Substitutions in a minibinder against an Imm21 family immunity protein

The target was the Imm21 family immunity protein from Verminephrobacter aporrectodeae.

Target sequence: MNHRWINSHGGPLIFCSMQAASGWMGITGSSVKSVKTDYERACDSFSYLNVIDSNMSKILILGDEPLASTIFHTGHDFTIARWISCESLMVSDIALNDIPIGLPEIEKSVSMHIYEDESIIFDSAAVLHESEDEMRVKINPGKYEITTELFDGGHRFKFLIHRLRMK

Starting binder sequence: SPVYQVHRDYVIYETDDGRFVLIRNDDDADPNDPDDWILEADTAKEARRLAAAFLREEYKARR

None of these binders was made or assayed; all structures and effects on binding are computed predictions.

Step 1. A29->T was predicted to leave binding about the same. This binder loop position made no steady contact with the target as either alanine or threonine, which probably explains the tolerance. Elsewhere, binder H7 lost its hydrogen bond to the backbone of target S8 at no evident cost. The starting design remained the current lead.

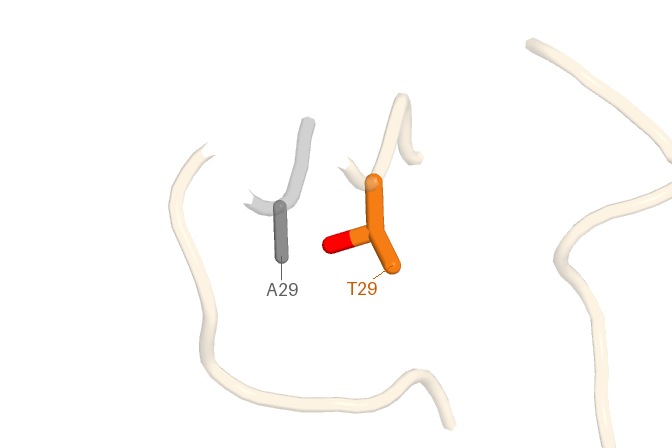
Binder A29->T, with the old side chain gray and the new one orange; target residues, otherwise blue, are too distant to be drawn. These views use one predicted model apiece and draw its polar contacts as dashes; the text counts only contacts that most of the models share.

Step 2. R63->M was expected neither to help nor to hurt, and was not kept. At the binder's C-terminus, both arginine and methionine rested against target I27. An isoleucine offers only a nonpolar side chain, so the contact probably depended on the hydrocarbon part of arginine more than on its charge.

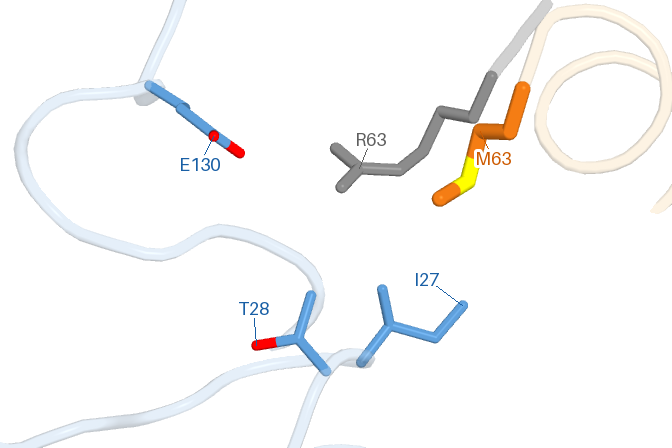
Binder R63->M beside target I27, T28 and E130.

Step 3. With Q5->F/V6->G, the binder was predicted to bind much more tightly. In its N-terminal loop, Q5 had hydrogen-bonded to the backbone of target P66, whereas F5 only grazed that residue. V6 had leaned on target W83, whereas G6 made a backbone hydrogen bond to target N7. In the binder's helix, K45 gained contact with target E65 and R48 bonded to the backbone of target I84, although the H7 bond to target S8 and the Y59 contact with target A125 disappeared. Glycine may have let the loop settle differently, but neither substitution was made alone. This variant became the current lead.

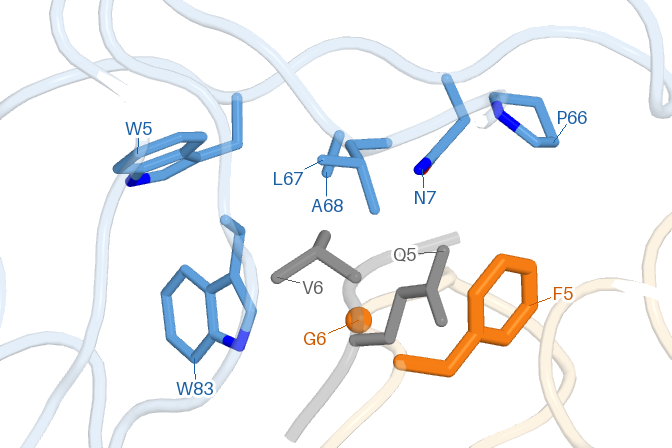
Binder Q5->F/V6->G among target N7, P66, W83 and their neighbors.

Step 4. H7->F was predicted to be very harmful and was dropped. Histidine in this loop had packed against target N7, while phenylalanine only skimmed target N7, P66 and A68. The contacts newly gained by binder G6, K45 and R48 were lost too. A larger, nonpolar ring apparently fitted poorly beside the polar asparagine.

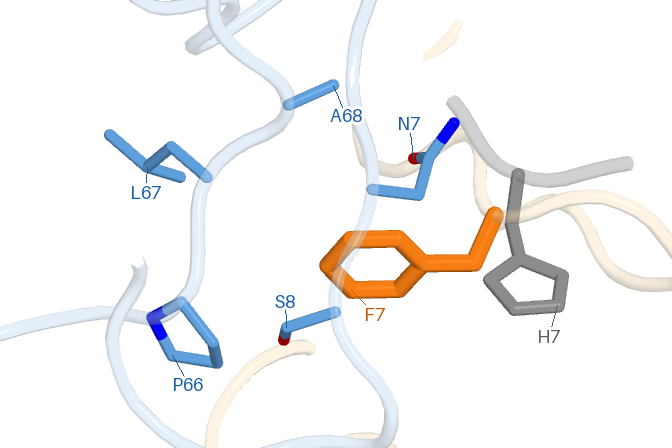
Binder H7->F near target N7, S8, P66, L67 and A68.

Step 5. K45->R made no real difference to predicted binding, so lysine stayed. From the binder's helix, K45 had formed a salt bridge with target D64 and lain against target E65. Arginine kept these contacts and added a salt bridge to E65. Either long, positive side chain seemed sufficient for this acidic patch.

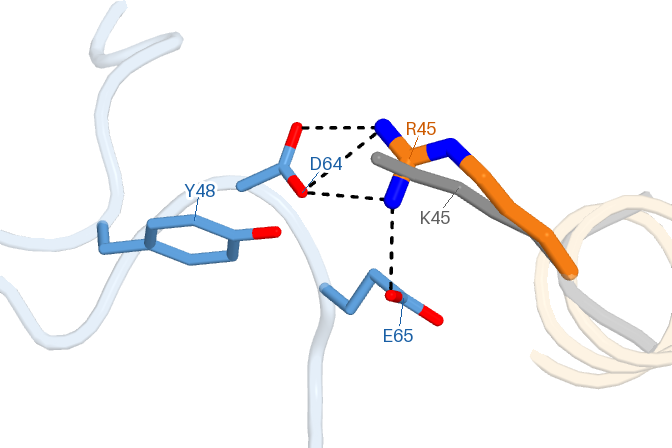
Binder K45->R with target Y48, D64 and E65.

Step 6. P2->T was predicted to be harmless, but offered no advantage and was not retained. Near the binder's N-terminus, proline had only brushed target S85, C86, E87 and H155. Threonine sat against C86 and hydrogen-bonded to the H155 backbone, while binder V3 gained contact with target W83. The contacts did not explain why these additions brought no benefit.

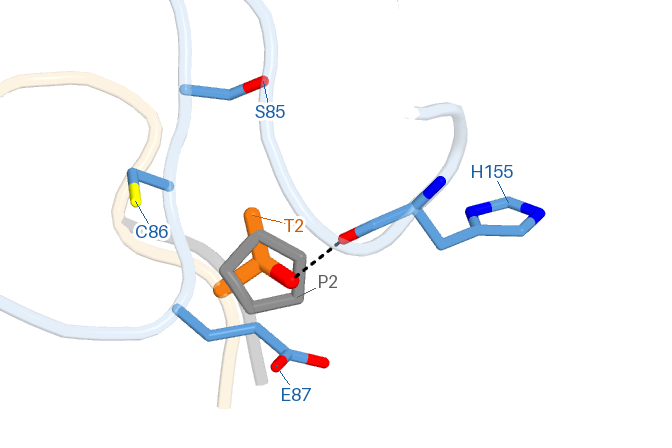
Binder P2->T next to target S85, C86, E87 and H155.

Step 7. F5->V/Y59->F was expected to give a far weaker binder, and the current lead stood. Binder F5 had lightly touched target P66, and Y59, in the helix, had rested on target H9. The variant could not be placed reliably on the target, so its contacts were unknown. This step alone could not separate the loss of the ring at position 5 from the loss of the hydroxyl at 59.

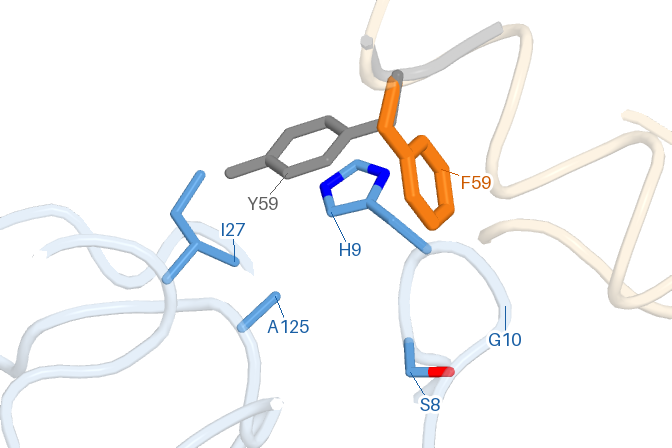
Binder Y59->F, with the variant laid onto the earlier design's pose, near target S8, H9, G10, I27 and A125.

Step 8. The L55->K/R56->Y variant was predicted to bind much more weakly and was set aside. Both original helix residues had packed against target G10, and R56 had also hydrogen-bonded to its backbone. K55 scarcely reached target H9. Y56 kept the backbone-to-backbone bond with H9 but lay against target Y39. Losing the fit around G10, whose lack of a side chain allows close approach, was a plausible cause, though neither substitution could be singled out.

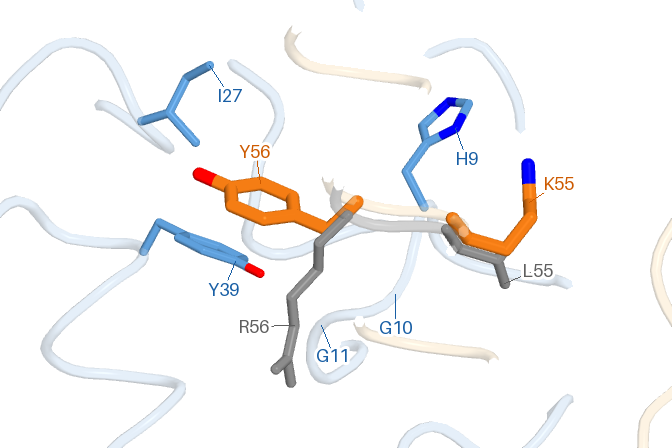
Binder L55->K/R56->Y with target H9, G10, G11, I27 and Y39.

Step 9. G6->D was expected to hurt, so glycine was kept. Aspartate preserved the loop's backbone hydrogen bond to target N7 and added contact with target W83, which the original valine had also touched. This suggested that a side chain there was unhelpful, perhaps because it crowded the tryptophan or restricted a backbone shape available to glycine.

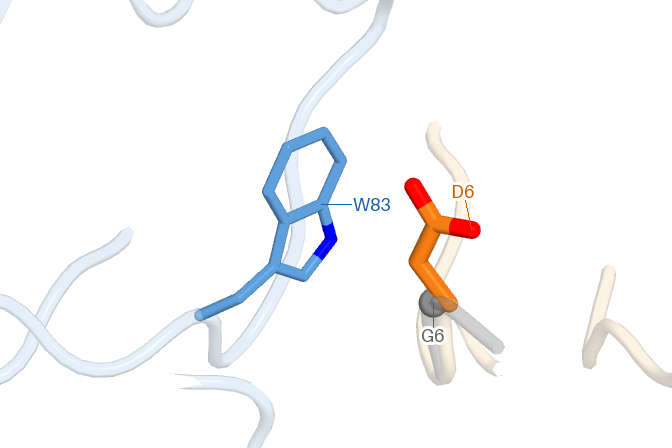
Binder G6->D beside target W83.

Step 10. P2->K/A52->Y was predicted to weaken binding greatly and was discarded. In place of proline's glancing contacts, K2 lay along target S85, C86, H155 and R156 and bonded to the backbone of target G154. In the helix, Y52 kept alanine's contacts with target G10 and P66 and added a hydrogen bond to target N7, but binder L55 lost its packing against G10. A bulky ring may have been hard to accommodate where a methyl group had sufficed, although the lysine could also have contributed.

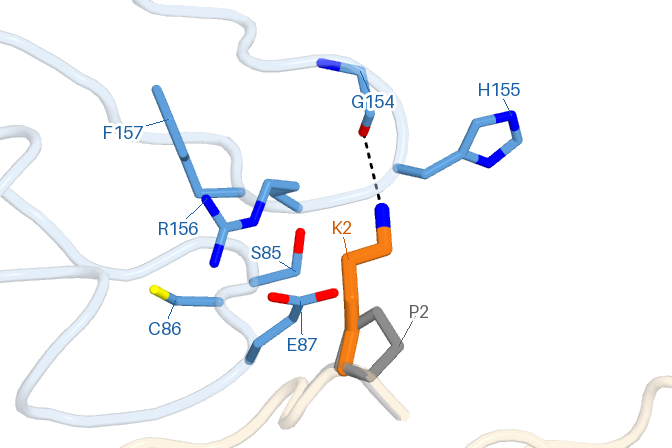
Binder P2->K among target S85, C86, G154, H155, R156 and their neighbors.

Step 11. V3->S was expected to make a stronger binder, and this variant became the current lead. Like valine, serine used its backbone to hydrogen-bond to target W83 and to the backbone of target C86. The differences lay elsewhere: binder P2 settled against C86, the binder R8 backbone bonded to target N7, and binder R62 formed a salt bridge with target E132, while binder L55 eased away from target G10. The smaller, unbranched side chain may have acted indirectly by letting the loop adjust.

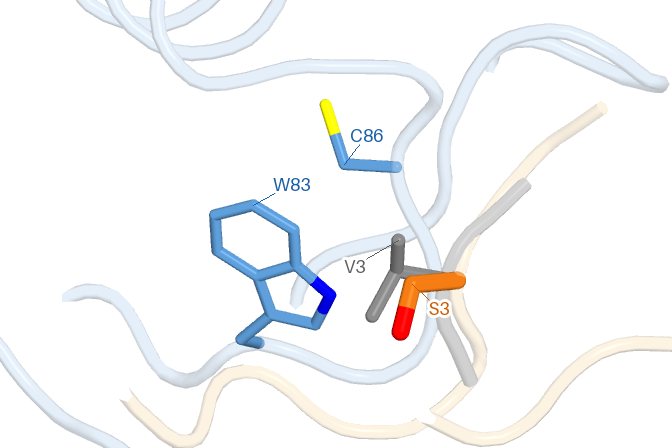
Binder V3->S with target W83 and C86.

Step 12. G6->A/L55->F was predicted to be harmful and was not carried forward. A6 retained the backbone bond to target N7 and pressed against target W83. F55 packed against target H9, where leucine had only skimmed S8, H9 and G10. Binder R48 gained contact with target L67, but binder R8 lost its backbone bond to N7 and its salt bridge with target D133. The result was consistent with a preference for glycine at position 6, without isolating it.

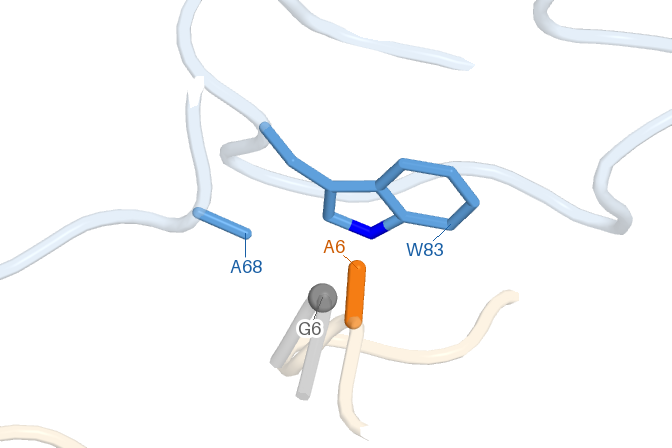
Binder G6->A near target A68 and W83.

Step 13. K45->R/Y59->F left predicted binding essentially unchanged, and neither substitution was adopted. R45 again added a salt bridge with target E65 to lysine's contacts, and F59 rested on target H9 as tyrosine had. Binder R62 lost its salt bridge with target E132. The tyrosine hydroxyl therefore looked dispensable, which pointed to F5->V as the likelier cause in step 7, although the backgrounds differed.

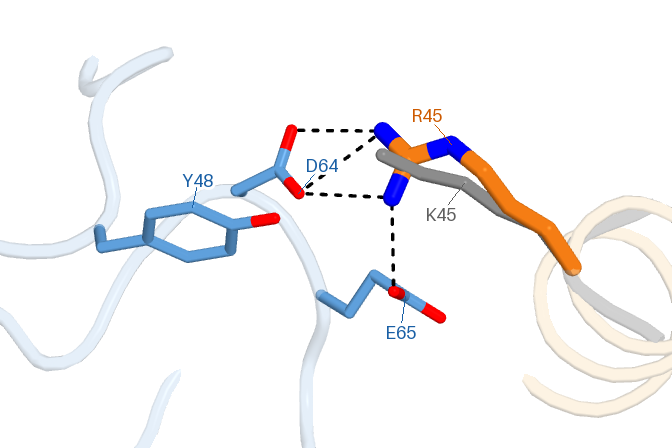
Binder K45->R facing target Y48, D64 and E65.

Step 14. Y59->A was predicted to bind about as tightly as the current lead, which stayed in place. Alanine still reached target H9 from the helix, while the salt bridge from binder R62 to target E132 again disappeared. Neither the aromatic ring nor that charge pair seemed essential.

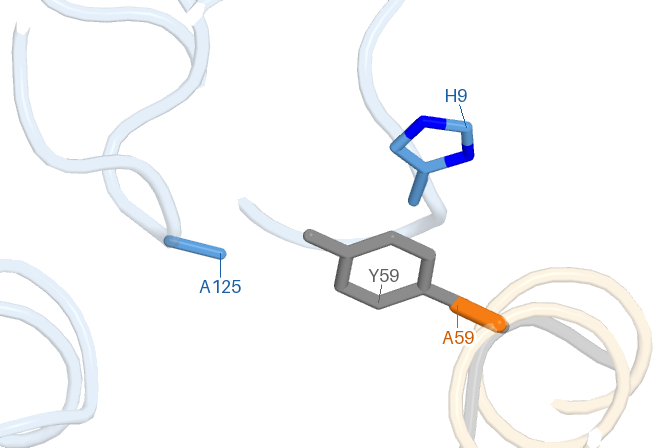
Binder Y59->A beside target H9 and A125.

Step 15. P2->R/R63->H was expected to yield a weaker binder and was not kept. Proline had rested on target C86 and E87. Arginine extended this packing to target S85, H155 and R156, with hydrogen bonds to S85 and the backbones of target G154 and H155. At the other terminus, H63 lost the steady contact with target I27, and binder R62 parted from target E132. Either the lost I27 contact or the cost of ordering a long, flexible side chain at position 2 could have been responsible.

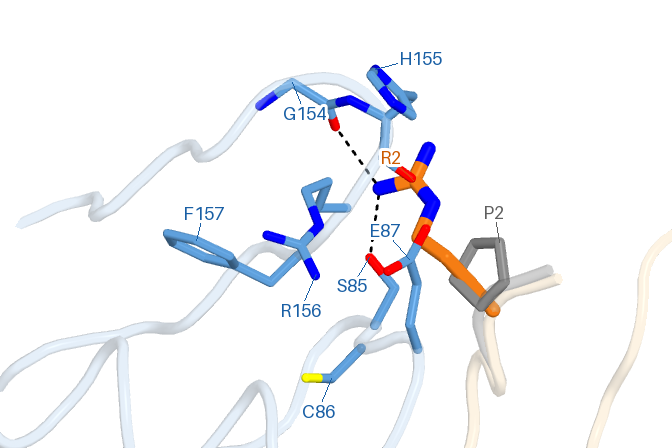
Binder P2->R among target S85, C86, E87, G154, H155, R156 and F157.

Step 16. S3->G/F5->Y was expected to hurt badly, so the current lead was retained. G3 kept the backbone bond to target W83 but lost the one to target C86. Y5 grazed target P66 and W83, much as F5 had grazed W83 and I84. Binder P2 came away from target C86 and E87, and G6 lost its bond to target N7, although L55 regained target G10. Another glycine may have made the loop too mobile, but the added hydroxyl could not be ruled out.

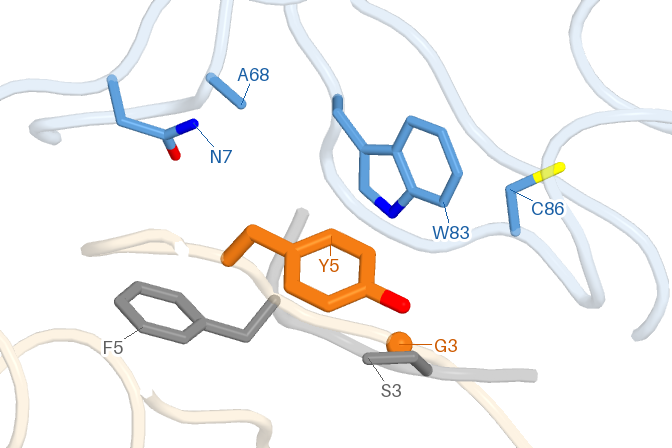
Binder S3->G/F5->Y with target N7, A68, W83 and C86.

Step 17. R8->L was predicted to bind far more weakly and was dropped. This loop arginine had packed against target N7, hydrogen-bonded to it through both backbone and side chain, and formed a salt bridge with target D133. Leucine, with no charge or side-chain hydrogen-bond donors, hardly reached N7. Binder G6, K45 and R48 also lost the contacts gained in step 3, while H7 regained its bond to target S8 and L55 its contact with target G10. Arginine thus appeared to help position the wider interface.

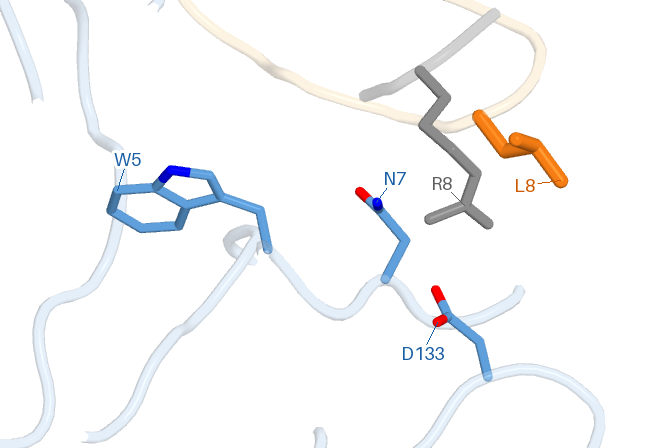
Binder R8->L near target W5, N7 and D133.

Step 18. H7->K/R8->L was predicted to be very harmful and was set aside. K7 kept histidine's packing against target N7 and also reached target H9 and D133, while L8 again only brushed N7. Binder S1 gained contacts with target S85, C86 and H155, but S3 lost its backbone bonds to target W83 and C86, and Y4 left target S85. A positive charge at the neighboring position evidently did not replace R8.

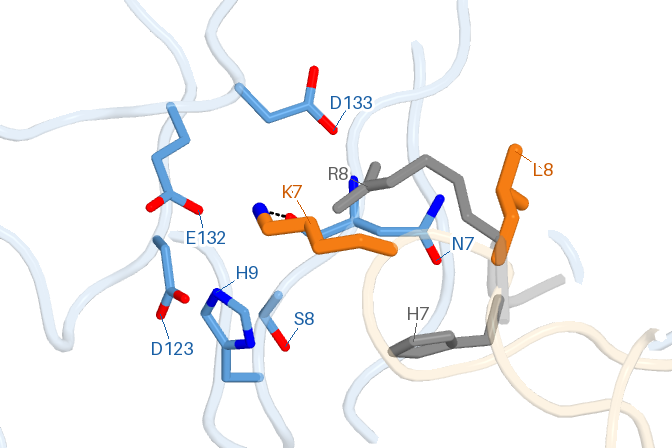
Binder H7->K/R8->L, with the old binder laid onto the new pose, near target N7, H9, D133 and their neighbors.

Step 19. With K45->H, the binder was predicted to bind more weakly, so lysine remained. Histidine still lay against target E65 but made no salt bridge with target D64. Binder L55 regained target G10, and R62 lost target E132. Being shorter and mostly uncharged, histidine probably served the acidic patch less well than lysine or arginine.

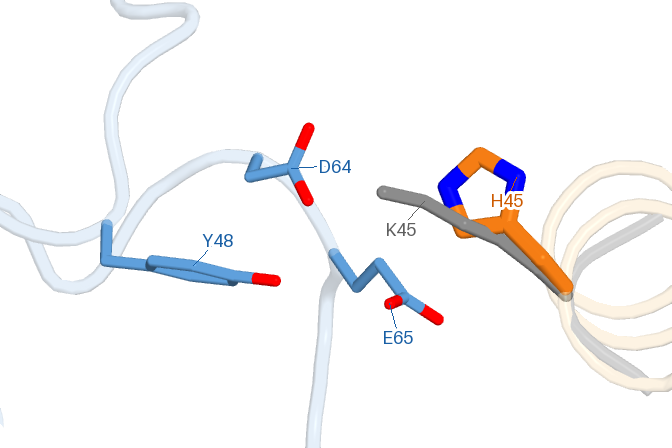
Binder K45->H with target Y48, D64 and E65.

The best design overall came from step 11 and carried V3->S/Q5->F/V6->G. It was predicted to bind much more tightly than the starting binder.

Final binder sequence: SPSYFGHRDYVIYETDDGRFVLIRNDDDADPNDPDDWILEADTAKEARRLAAAFLREEYKARR

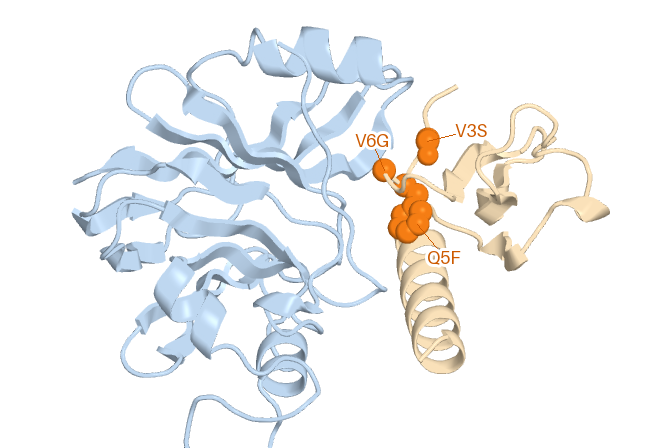
The whole final complex, with the target pale blue, the binder pale orange and the side chains changed by V3->S/Q5->F/V6->G as orange spheres.

Against this target, the predictions favored an N-terminal binder loop that could engage through its backbone, with S3 bonding to target W83 and C86, and G6 to target N7. Serine was preferred to valine at position 3, and every design with a side chain at 6 trailed its glycine comparator. Phenylalanine at 5 accompanied the best results, although its contribution was never isolated. The clearest side-chain preferences were for polar H7 against target N7 and for R8 linking N7 with target D133; the nonpolar replacement of either was predicted to be very harmful.

Along the binder's helix, the predictions favored lysine or arginine at 45, facing target D64 and E65. Binder R48 also paired with E65 but was never varied. Small A52 against target G10 and P66, and R56 against target H9 and G10, looked worth keeping, with tyrosine best avoided at both, though that evidence came from paired substitutions. Binder position 59 tolerated phenylalanine or alanine, and 63 tolerated methionine. Extra contacts alone were a poor guide: long, positive side chains at binder position 2 reached more of the target, yet appeared only in variants predicted to bind more weakly.